Biochemist: The target is glycerol dehydratase from Eubacteriales: MIRNKPSIHLYHNAGDDKLIKEICAGMEEEGVPFEISAYTDSNVDSLCYEASKTSVLGVGIGIIDYLVAIQMSPLPKGKNLFQVNHPTSIQARLLGMNAARAVKRMPFKPI

The starting minibinder is: MTEKEIYELIKELIKKFEKDIPEFDKQILKIFVKQMDDSEEDKEEFKELLTYLFKKRGDDAMIKMLEKYGDEFVEIMKEFMKEQ

Predicted starting complex, target first:
Amino acid sequence: MIRNKPSIHLYHNAGDDKLIKEICAGMEEEGVPFEISAYTDSNVDSLCYEASKTSVLGVGIGIIDYLVAIQMSPLPKGKNLFQVNHPTSIQARLLGMNAARAVKRMPFKPI
Amino acid sequence: MTEKEIYELIKELIKKFEKDIPEFDKQILKIFVKQMDDSEEDKEEFKELLTYLFKKRGDDAMIKMLEKYGDEFVEIMKEFMKEQ
């Protein structure tokens, strides 16, 4: 019954644990729920696009190792809100915050 | 109307639209335009994004302009957003 709780979906292939934690901290700071799933897909655009399509909130995050991409439903596959390779901890926090801000339709923080 | 008059009309409508939309929507348009090339696929995808935004706002005038002037409207909007 409570199966499809509204959340940002984060799909990753071998994403770094500290990176994922920092991104999630950013979403938590902005007050938007998230769910994490591991995949074997090697295309970050595919991961974030599929994540945005399975999310009722229409926002998805894809991670392959240290490459992070954020996708939003109105944008076509390959056109990301943000894509950052090897973000710093500060950038990772901002990426998470901006994914949540996309859900809330709030202005993005500069990364 | 002459081509120049149509161009100036479209520019004025876009200018007013850009002033009136939320910052979030401006950022989405800038993000898209930064990533698009001159391909027909990107132009069609941009038309779809614009349609979504215009419908969400109930902006009938902009919907009609996009429908009537198609590619010319898209090109003027793209160049305007690049300059912002």

Structural biologist: All structures and binding outcomes here are computed predictions, with no measurements behind them.

Biochemist: The first design changes the binder's Q to M at position 27, I to D at 31 and Q to Y at 35. Is that a gain, a loss or neutral for binding?

Structural biologist: Q27 and Q35 hydrogen-bond to the target backbone at F108 and N80 respectively, and I31 rests against target L81 and F108. A large loss is predicted, with no reliable placement of the binder. A charge beside hydrophobic residues may contribute, but the substitutions can't be separated.

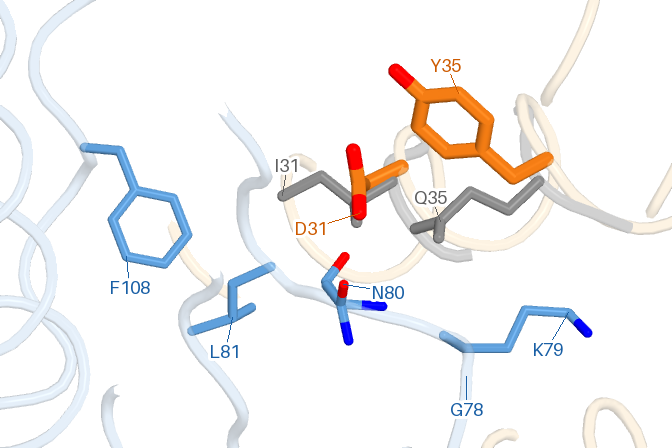
I to D at 31 and Q to Y at 35 are overlaid on the earlier pose, with old side chains gray, new ones orange and target residues, including K79, L81 and F108, blue. Only one of the repeated predictions is pictured each time, with dashes for its possible hydrogen bonds; the text counts only contacts that most of the models share.

Biochemist: Back on the starting design, what is the net effect of F to W at position 24, I to W at 28, Q to E at 35 and E to Q at 45?

Structural biologist: F24 nestles among target M72, A102, R105, M106 and F108; I28 meets target F108, and Q35 and E45 meet target K79. A large net loss is predicted, and the pose is uncertain. Two tryptophans may overcrowd the interface.

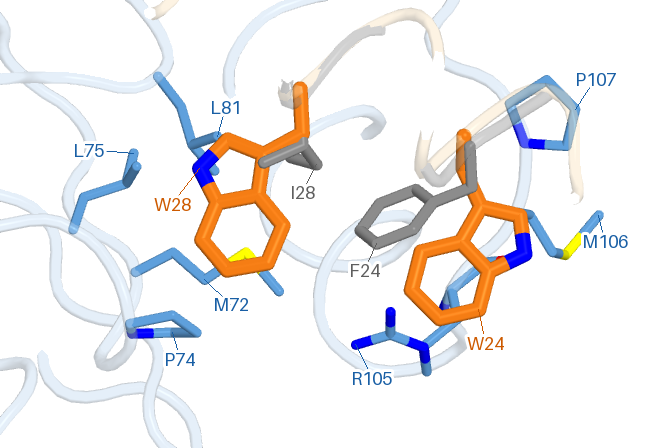
F to W at 24 and I to W at 28 are overlaid on the earlier pose near target M72, L81 and M106.

Biochemist: How does complex formation respond to F to Q at position 24, M to N at 36, Y to V at 52 and K to Q at 56?

Structural biologist: F24 fills that pocket, while M36 grazes target K79, Y52 contacts target P74 and K56 contacts target R105. Complex formation is predicted to be disfavoured. Q24 hydrogen-bonds to the target backbone at R101 and M106 but loses M72 and A102, suggesting that polar bonds repay the lost packing poorly.

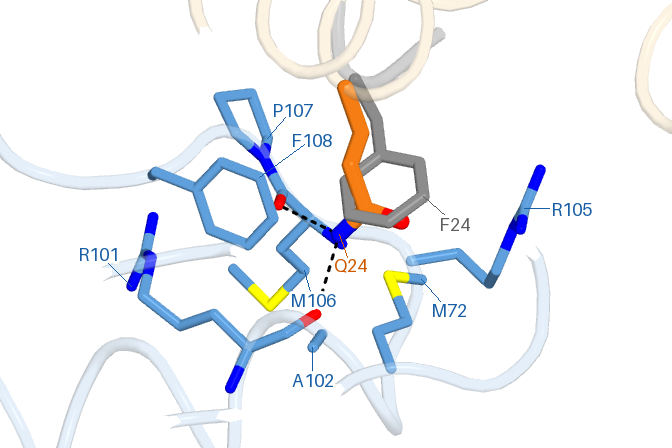
F to Q at 24 is shown with target M72, R101, A102 and M106.

Biochemist: Gain, loss or neutral for K to R at position 56?

Structural biologist: K56, in binder helix 3, lies against target R105 despite their like charges. A gain is predicted, and this becomes the running best. R56 keeps the same contact, so the reason is unclear, although arginines can stack their flat charged groups.

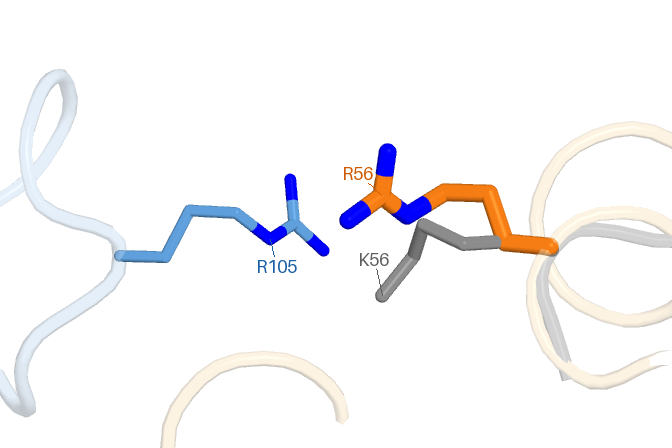
K to R at 56 is shown beside target R105.

Biochemist: With R56 carried forward, what is the net effect of F to W at position 24 alone?

Structural biologist: F24 reaches from binder helix 2 into the pocket around target M72 and A102. The prediction is a net loss. W24 keeps most contacts but misses A102, and binder D25 loses its salt bridge to target R105. The larger ring probably fits less well.

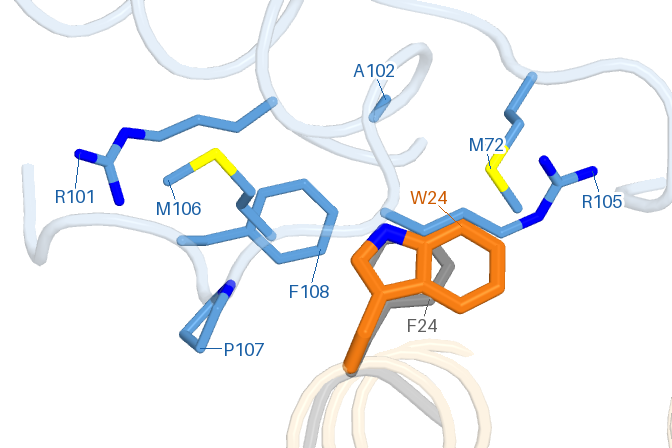
F to W at 24 is shown among target M72, A102, R105 and F108.

Biochemist: What does E to Y at position 45 do to complex formation?

Structural biologist: E45 touches target P76 and forms a salt bridge with target K79. Complex formation is predicted to be essentially unaffected, so E45 stays. Y45 retains only the P76 contact; either the bridge is dispensable or the ring compensates.

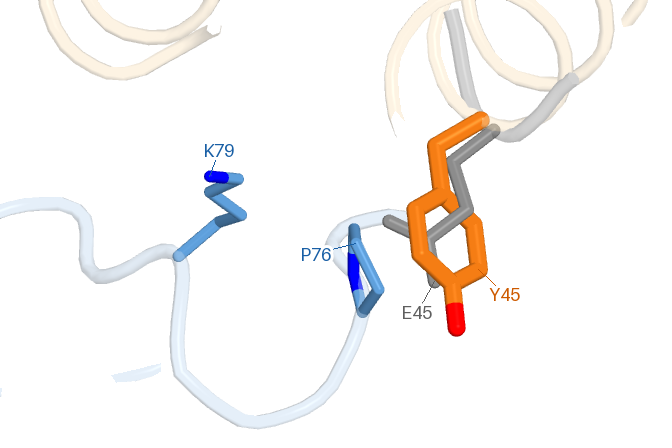
E to Y at 45 is shown with target P76 and K79.

Biochemist: How would you label F to L at position 24, D to I at 25 and M to I at 36?

Structural biologist: F24 occupies the pocket, D25 pairs with target R105, and M36 brushes target K79. It is a large predicted loss. L24 no longer reaches target M72 or A102, and I25 cannot form the salt bridge. Closer contact between I36 and K79 apparently doesn't make up for that.

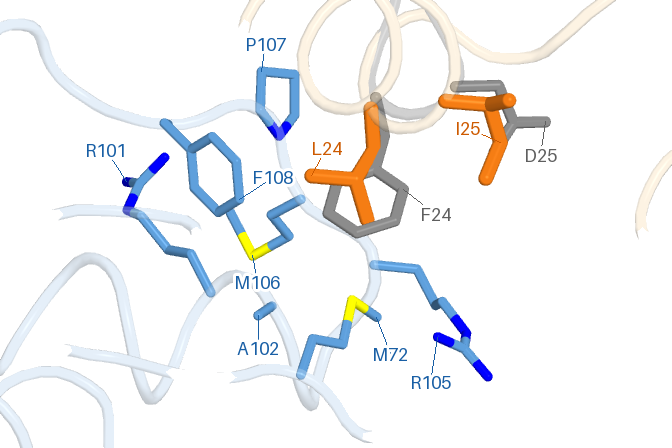
F to L at 24 and D to I at 25 are shown with target M72, A102 and R105.

Biochemist: What is the net effect of L to A at position 49?

Structural biologist: L49, in binder helix 3, only skims target P74 and L75. A large net loss is predicted. A49 has no lasting contact, while binder F32 now meets L75. Those small shifts hardly explain it; perhaps leucine supports the binder's own helix packing.

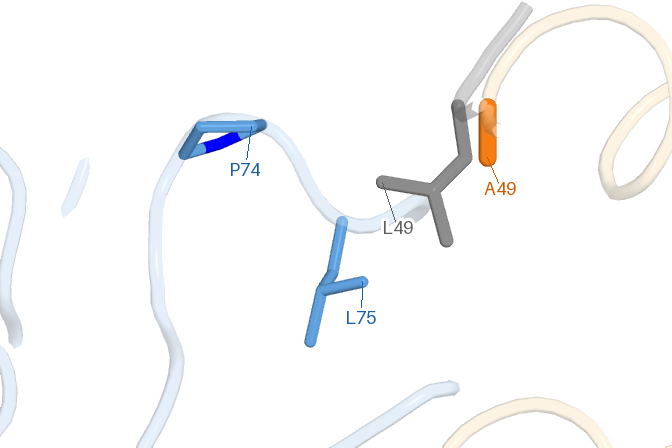
L to A at 49 is shown near target P74 and L75.

Biochemist: Predict complex formation with Q to I at position 27, E to V at 45 and R to H at 56.

Structural biologist: On the target, Q27 contacts P107 and bonds to the F108 backbone, E45 pairs with K79, and R56 meets R105. Complex formation is predicted to be strongly disfavoured, leaving no trustworthy pose. Isoleucine's side chain cannot hydrogen-bond, which may be part of the cost.

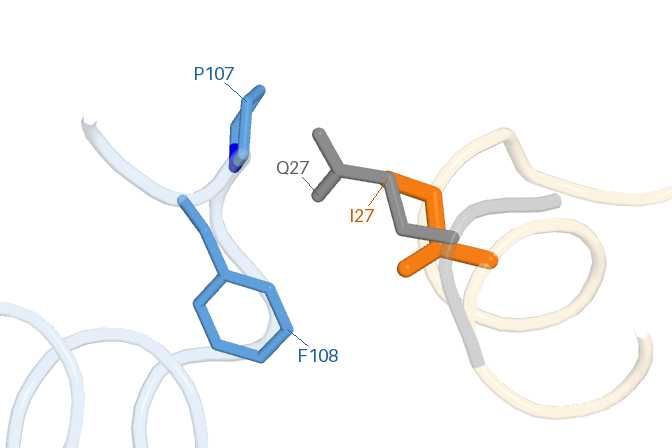
Q to I at 27 is shown with target P107 and F108.

Biochemist: Is I to K at position 31 a gain, a loss or neutral?

Structural biologist: I31 sits against target L81 and F108. A loss is predicted. K31 keeps both, reaches target F82 and hydrogen-bonds to the L81 backbone. Partly burying a charge probably costs more than the added contacts return.

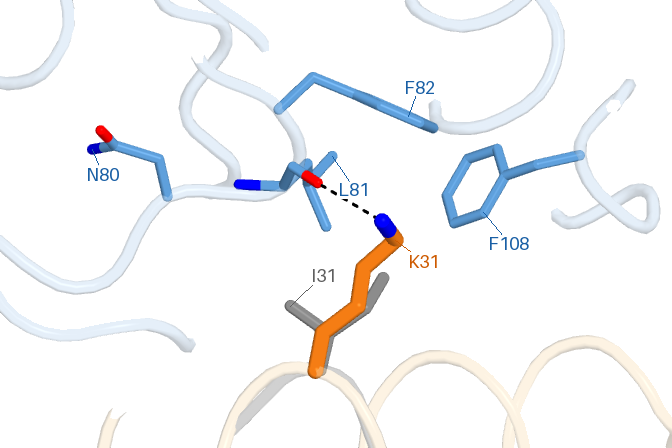
I to K at 31 is shown with target L81, F82 and F108.

Biochemist: What net effect follows from Q to V at position 27, I to M at 28 and E to Y at 45?

Structural biologist: Q27 and I28 both engage target F108, and E45 engages target P76 and K79. A large net loss is predicted, without a dependable pose. Since Y45 alone is about neutral, suspicion falls on the helix 2 substitutions, including removal of Q27's hydrogen-bonding amide.

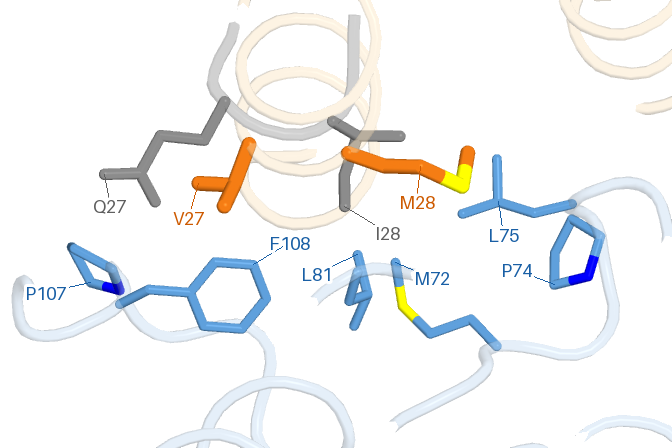
I to M at 28 and Q to V at 27 are shown near target M72, P107 and F108.

Biochemist: How does D to Y at position 42 affect complex formation?

Structural biologist: D42, in binder helix 3, forms a salt bridge with target K79. Complex formation is predicted to be strongly disfavoured. Y42 touches and hydrogen-bonds to that lysine, but a neutral ring seems a poor replacement for the negative charge.

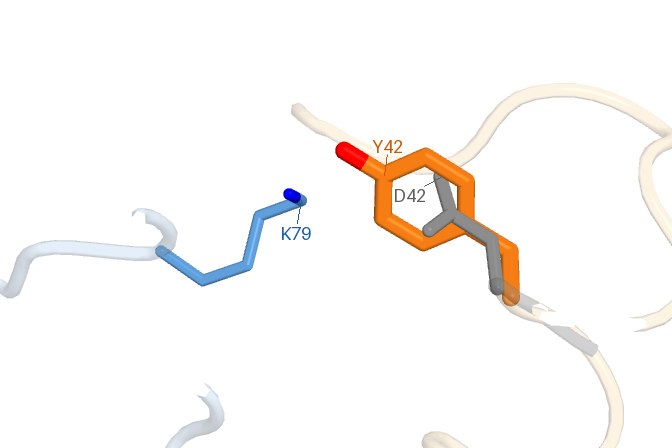
D to Y at 42 is shown beside target K79.

Biochemist: Label this design: F to E at position 24, I to R at 31, Q to Y at 35 and E to A at 45.

Structural biologist: F24 and I31 flank target F108, while Q35 and E45 contact target K79. A large loss is predicted, and the new contacts are uncertain. Charging two hydrophobic positions is a plausible cause.

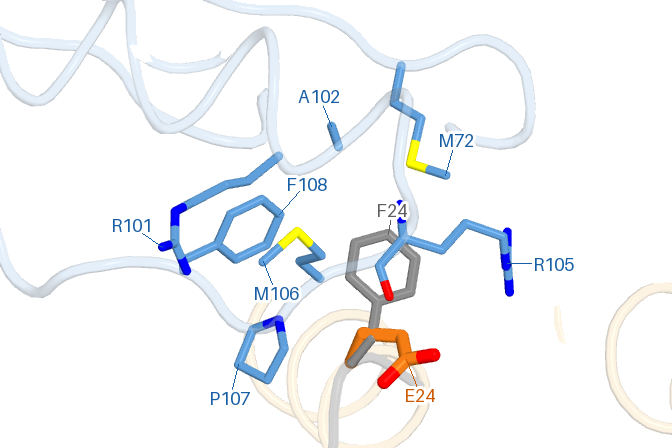
F to E at 24 is overlaid on the earlier pose among target M72, M106 and F108.

Biochemist: What is the net effect of E to D at position 23, D to V at 25, F to Y at 32 and D to Q at 42?

Structural biologist: On the target, E23 touches P107, F32 covers P76 and K79, and D25 and D42 pair with R105 and K79. The prediction is a large net loss, with no settled arrangement. Removing both aspartates may weaken the charge pairing too much.

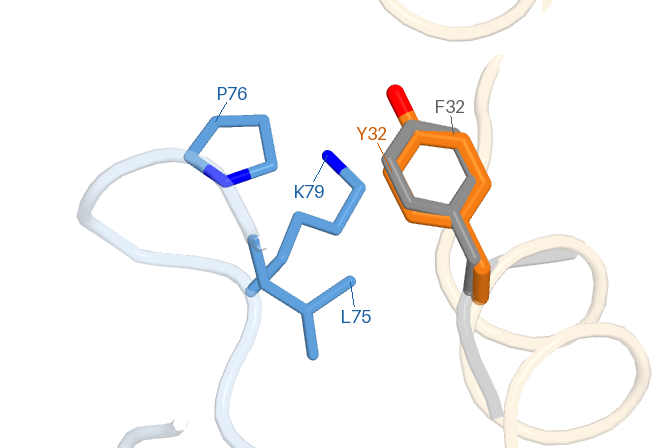
F to Y at 32 is shown with target L75, P76 and K79.

Biochemist: And complex formation with E to V at position 23, D to Q at 25, Q to W at 27 and F to I at 32?

Structural biologist: Their target partners include P107, R105, F108 and P76, respectively. Complex formation is predicted to be strongly disfavoured, and the binder can't be placed with confidence. So much of helix 2 changes that no single cause stands out.

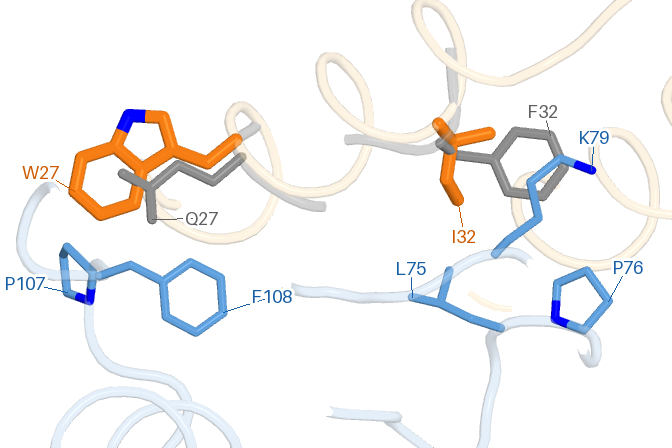
F to I at 32 and Q to W at 27 are overlaid on the earlier pose near target P76, K79 and F108.

Biochemist: Gain, loss or neutral for I to V at position 28, E to D at 75 and F to A at 80?

Structural biologist: I28 contacts target F108; binder E75 and F80, in helix 5, make no persistent target contact. A gain is predicted, giving a new running best. V28 lightly touches target M72, L75, L81 and F108, and the other two stay off the interface. The contacts don't reveal which substitution helps.

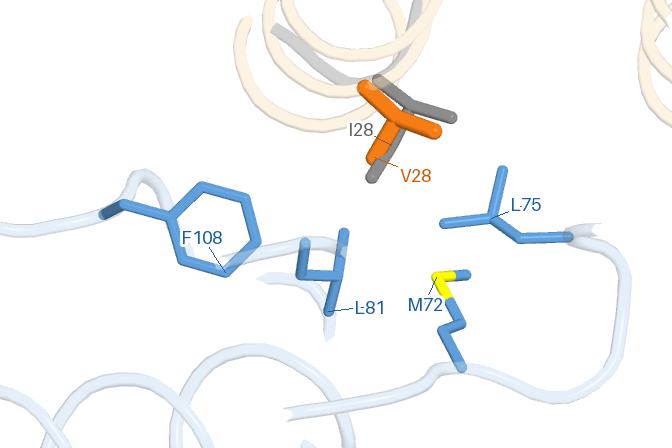
I to V at 28 is shown among target M72, L75, L81 and F108.

Biochemist: Keeping those, what is the net effect of E to L at position 18, D to G at 37, L to I at 53 and D to F at 71?

Structural biologist: Only L53 reaches the target, grazing R105. A net gain is predicted, and all four join the running best. None of the new residues holds a target contact, but binder Y52 gains a hydrogen bond to R105, perhaps through a subtle repacking of the binder.

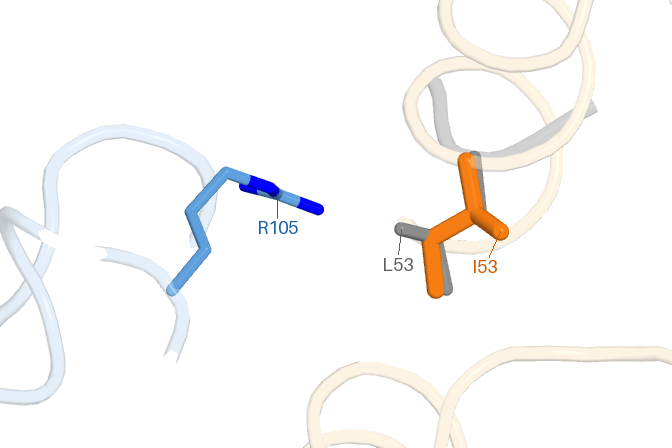
L to I at 53 is shown near target R105.

Biochemist: Predict complex formation with E to Q at position 23, V to A at 28 and Q to M at 35.

Structural biologist: On the target, E23 meets P107, V28 now rests against M72 and F108, and Q35 bonds to the N80 backbone. Complex formation is predicted to be strongly disfavoured, with the pose unresolved. Alanine may leave a gap, and methionine cannot replace the amide's hydrogen bond.

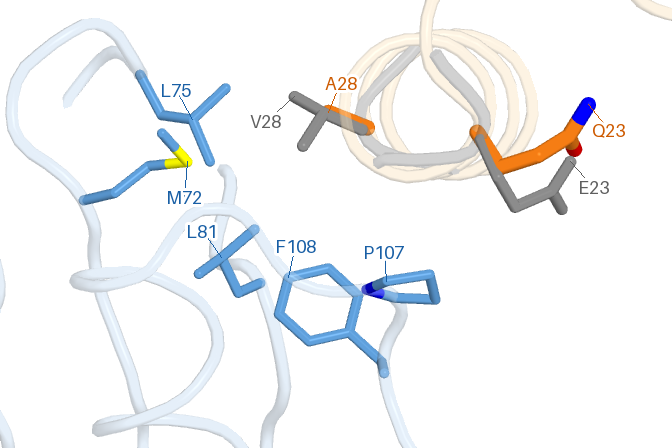
V to A at 28 and E to Q at 23 are overlaid on the earlier pose near target M72, P107 and F108.

Biochemist: How would you label D to Y at position 42 on this running best?

Structural biologist: D42 still pairs with target K79. Again, a large loss is predicted. Y42 leans against K79, but binder E45 loses its bridge to that lysine and binder Y52 its bond to target R105. This reinforces the case for a negative charge here.

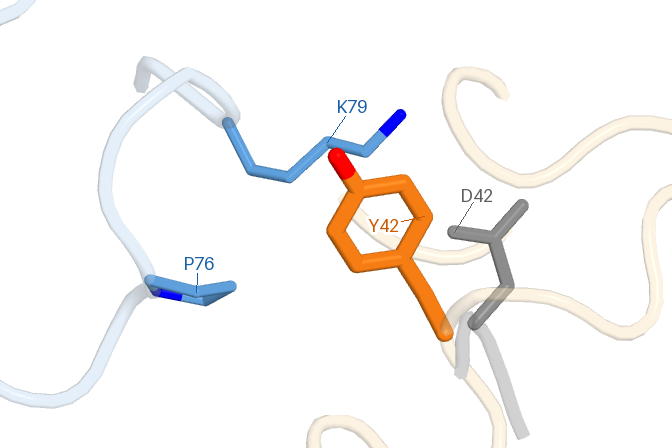
D to Y at 42 is shown with target P76 and K79.

Biochemist: Which design is best overall?

Structural biologist: The one carrying L18, V28, G37, I53, R56, F71, D75 and A80, which is predicted to bind far better than the start and has a confidently modelled interface: MTEKEIYELIKELIKKFLKDIPEFDKQVLKIFVKQMGDSEEDKEEFKELLTYIFKRRGDDAMIKMLEKYGFEFVDIMKEAMKEQ

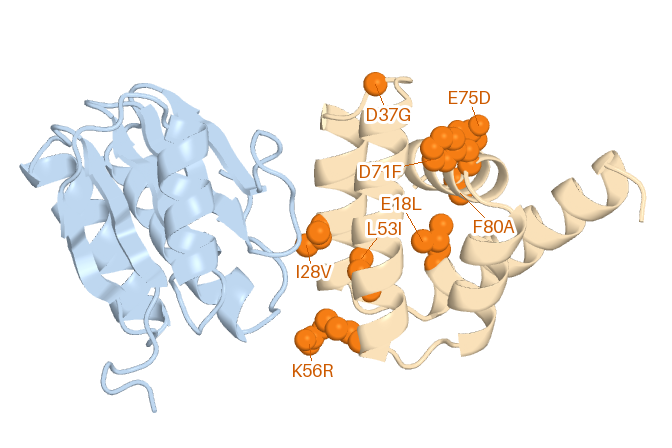
The final complex shows the target in pale blue and the binder in pale orange, with side chains that differ from the start as orange spheres.

Biochemist: What does this target want from a binder?

Structural biologist: The predictions favour a closely fitted hydrophobic face on binder helix 2. Phenylalanine at 24 suits the pocket around target M72, A102 and F108, with valine at 28 and isoleucine at 31 alongside. Binder F32, L49 and Y52 cover the target's P74 to P76 loop.

Around that face, they favour aspartates at binder 25 and 42, facing target R105 and K79, and arginine over lysine at 56. Glutamines at 27 and 35 bond to the target backbone, though they, like D25, change only in combinations, so their individual worth is uncertain. Position 45 tolerates tyrosine, and substitutions away from the interface may help indirectly.

The predictions argue against resizing F24, charging position 31, trimming L49 to alanine or trading D42's charge for a ring, even when the replacement adds contacts.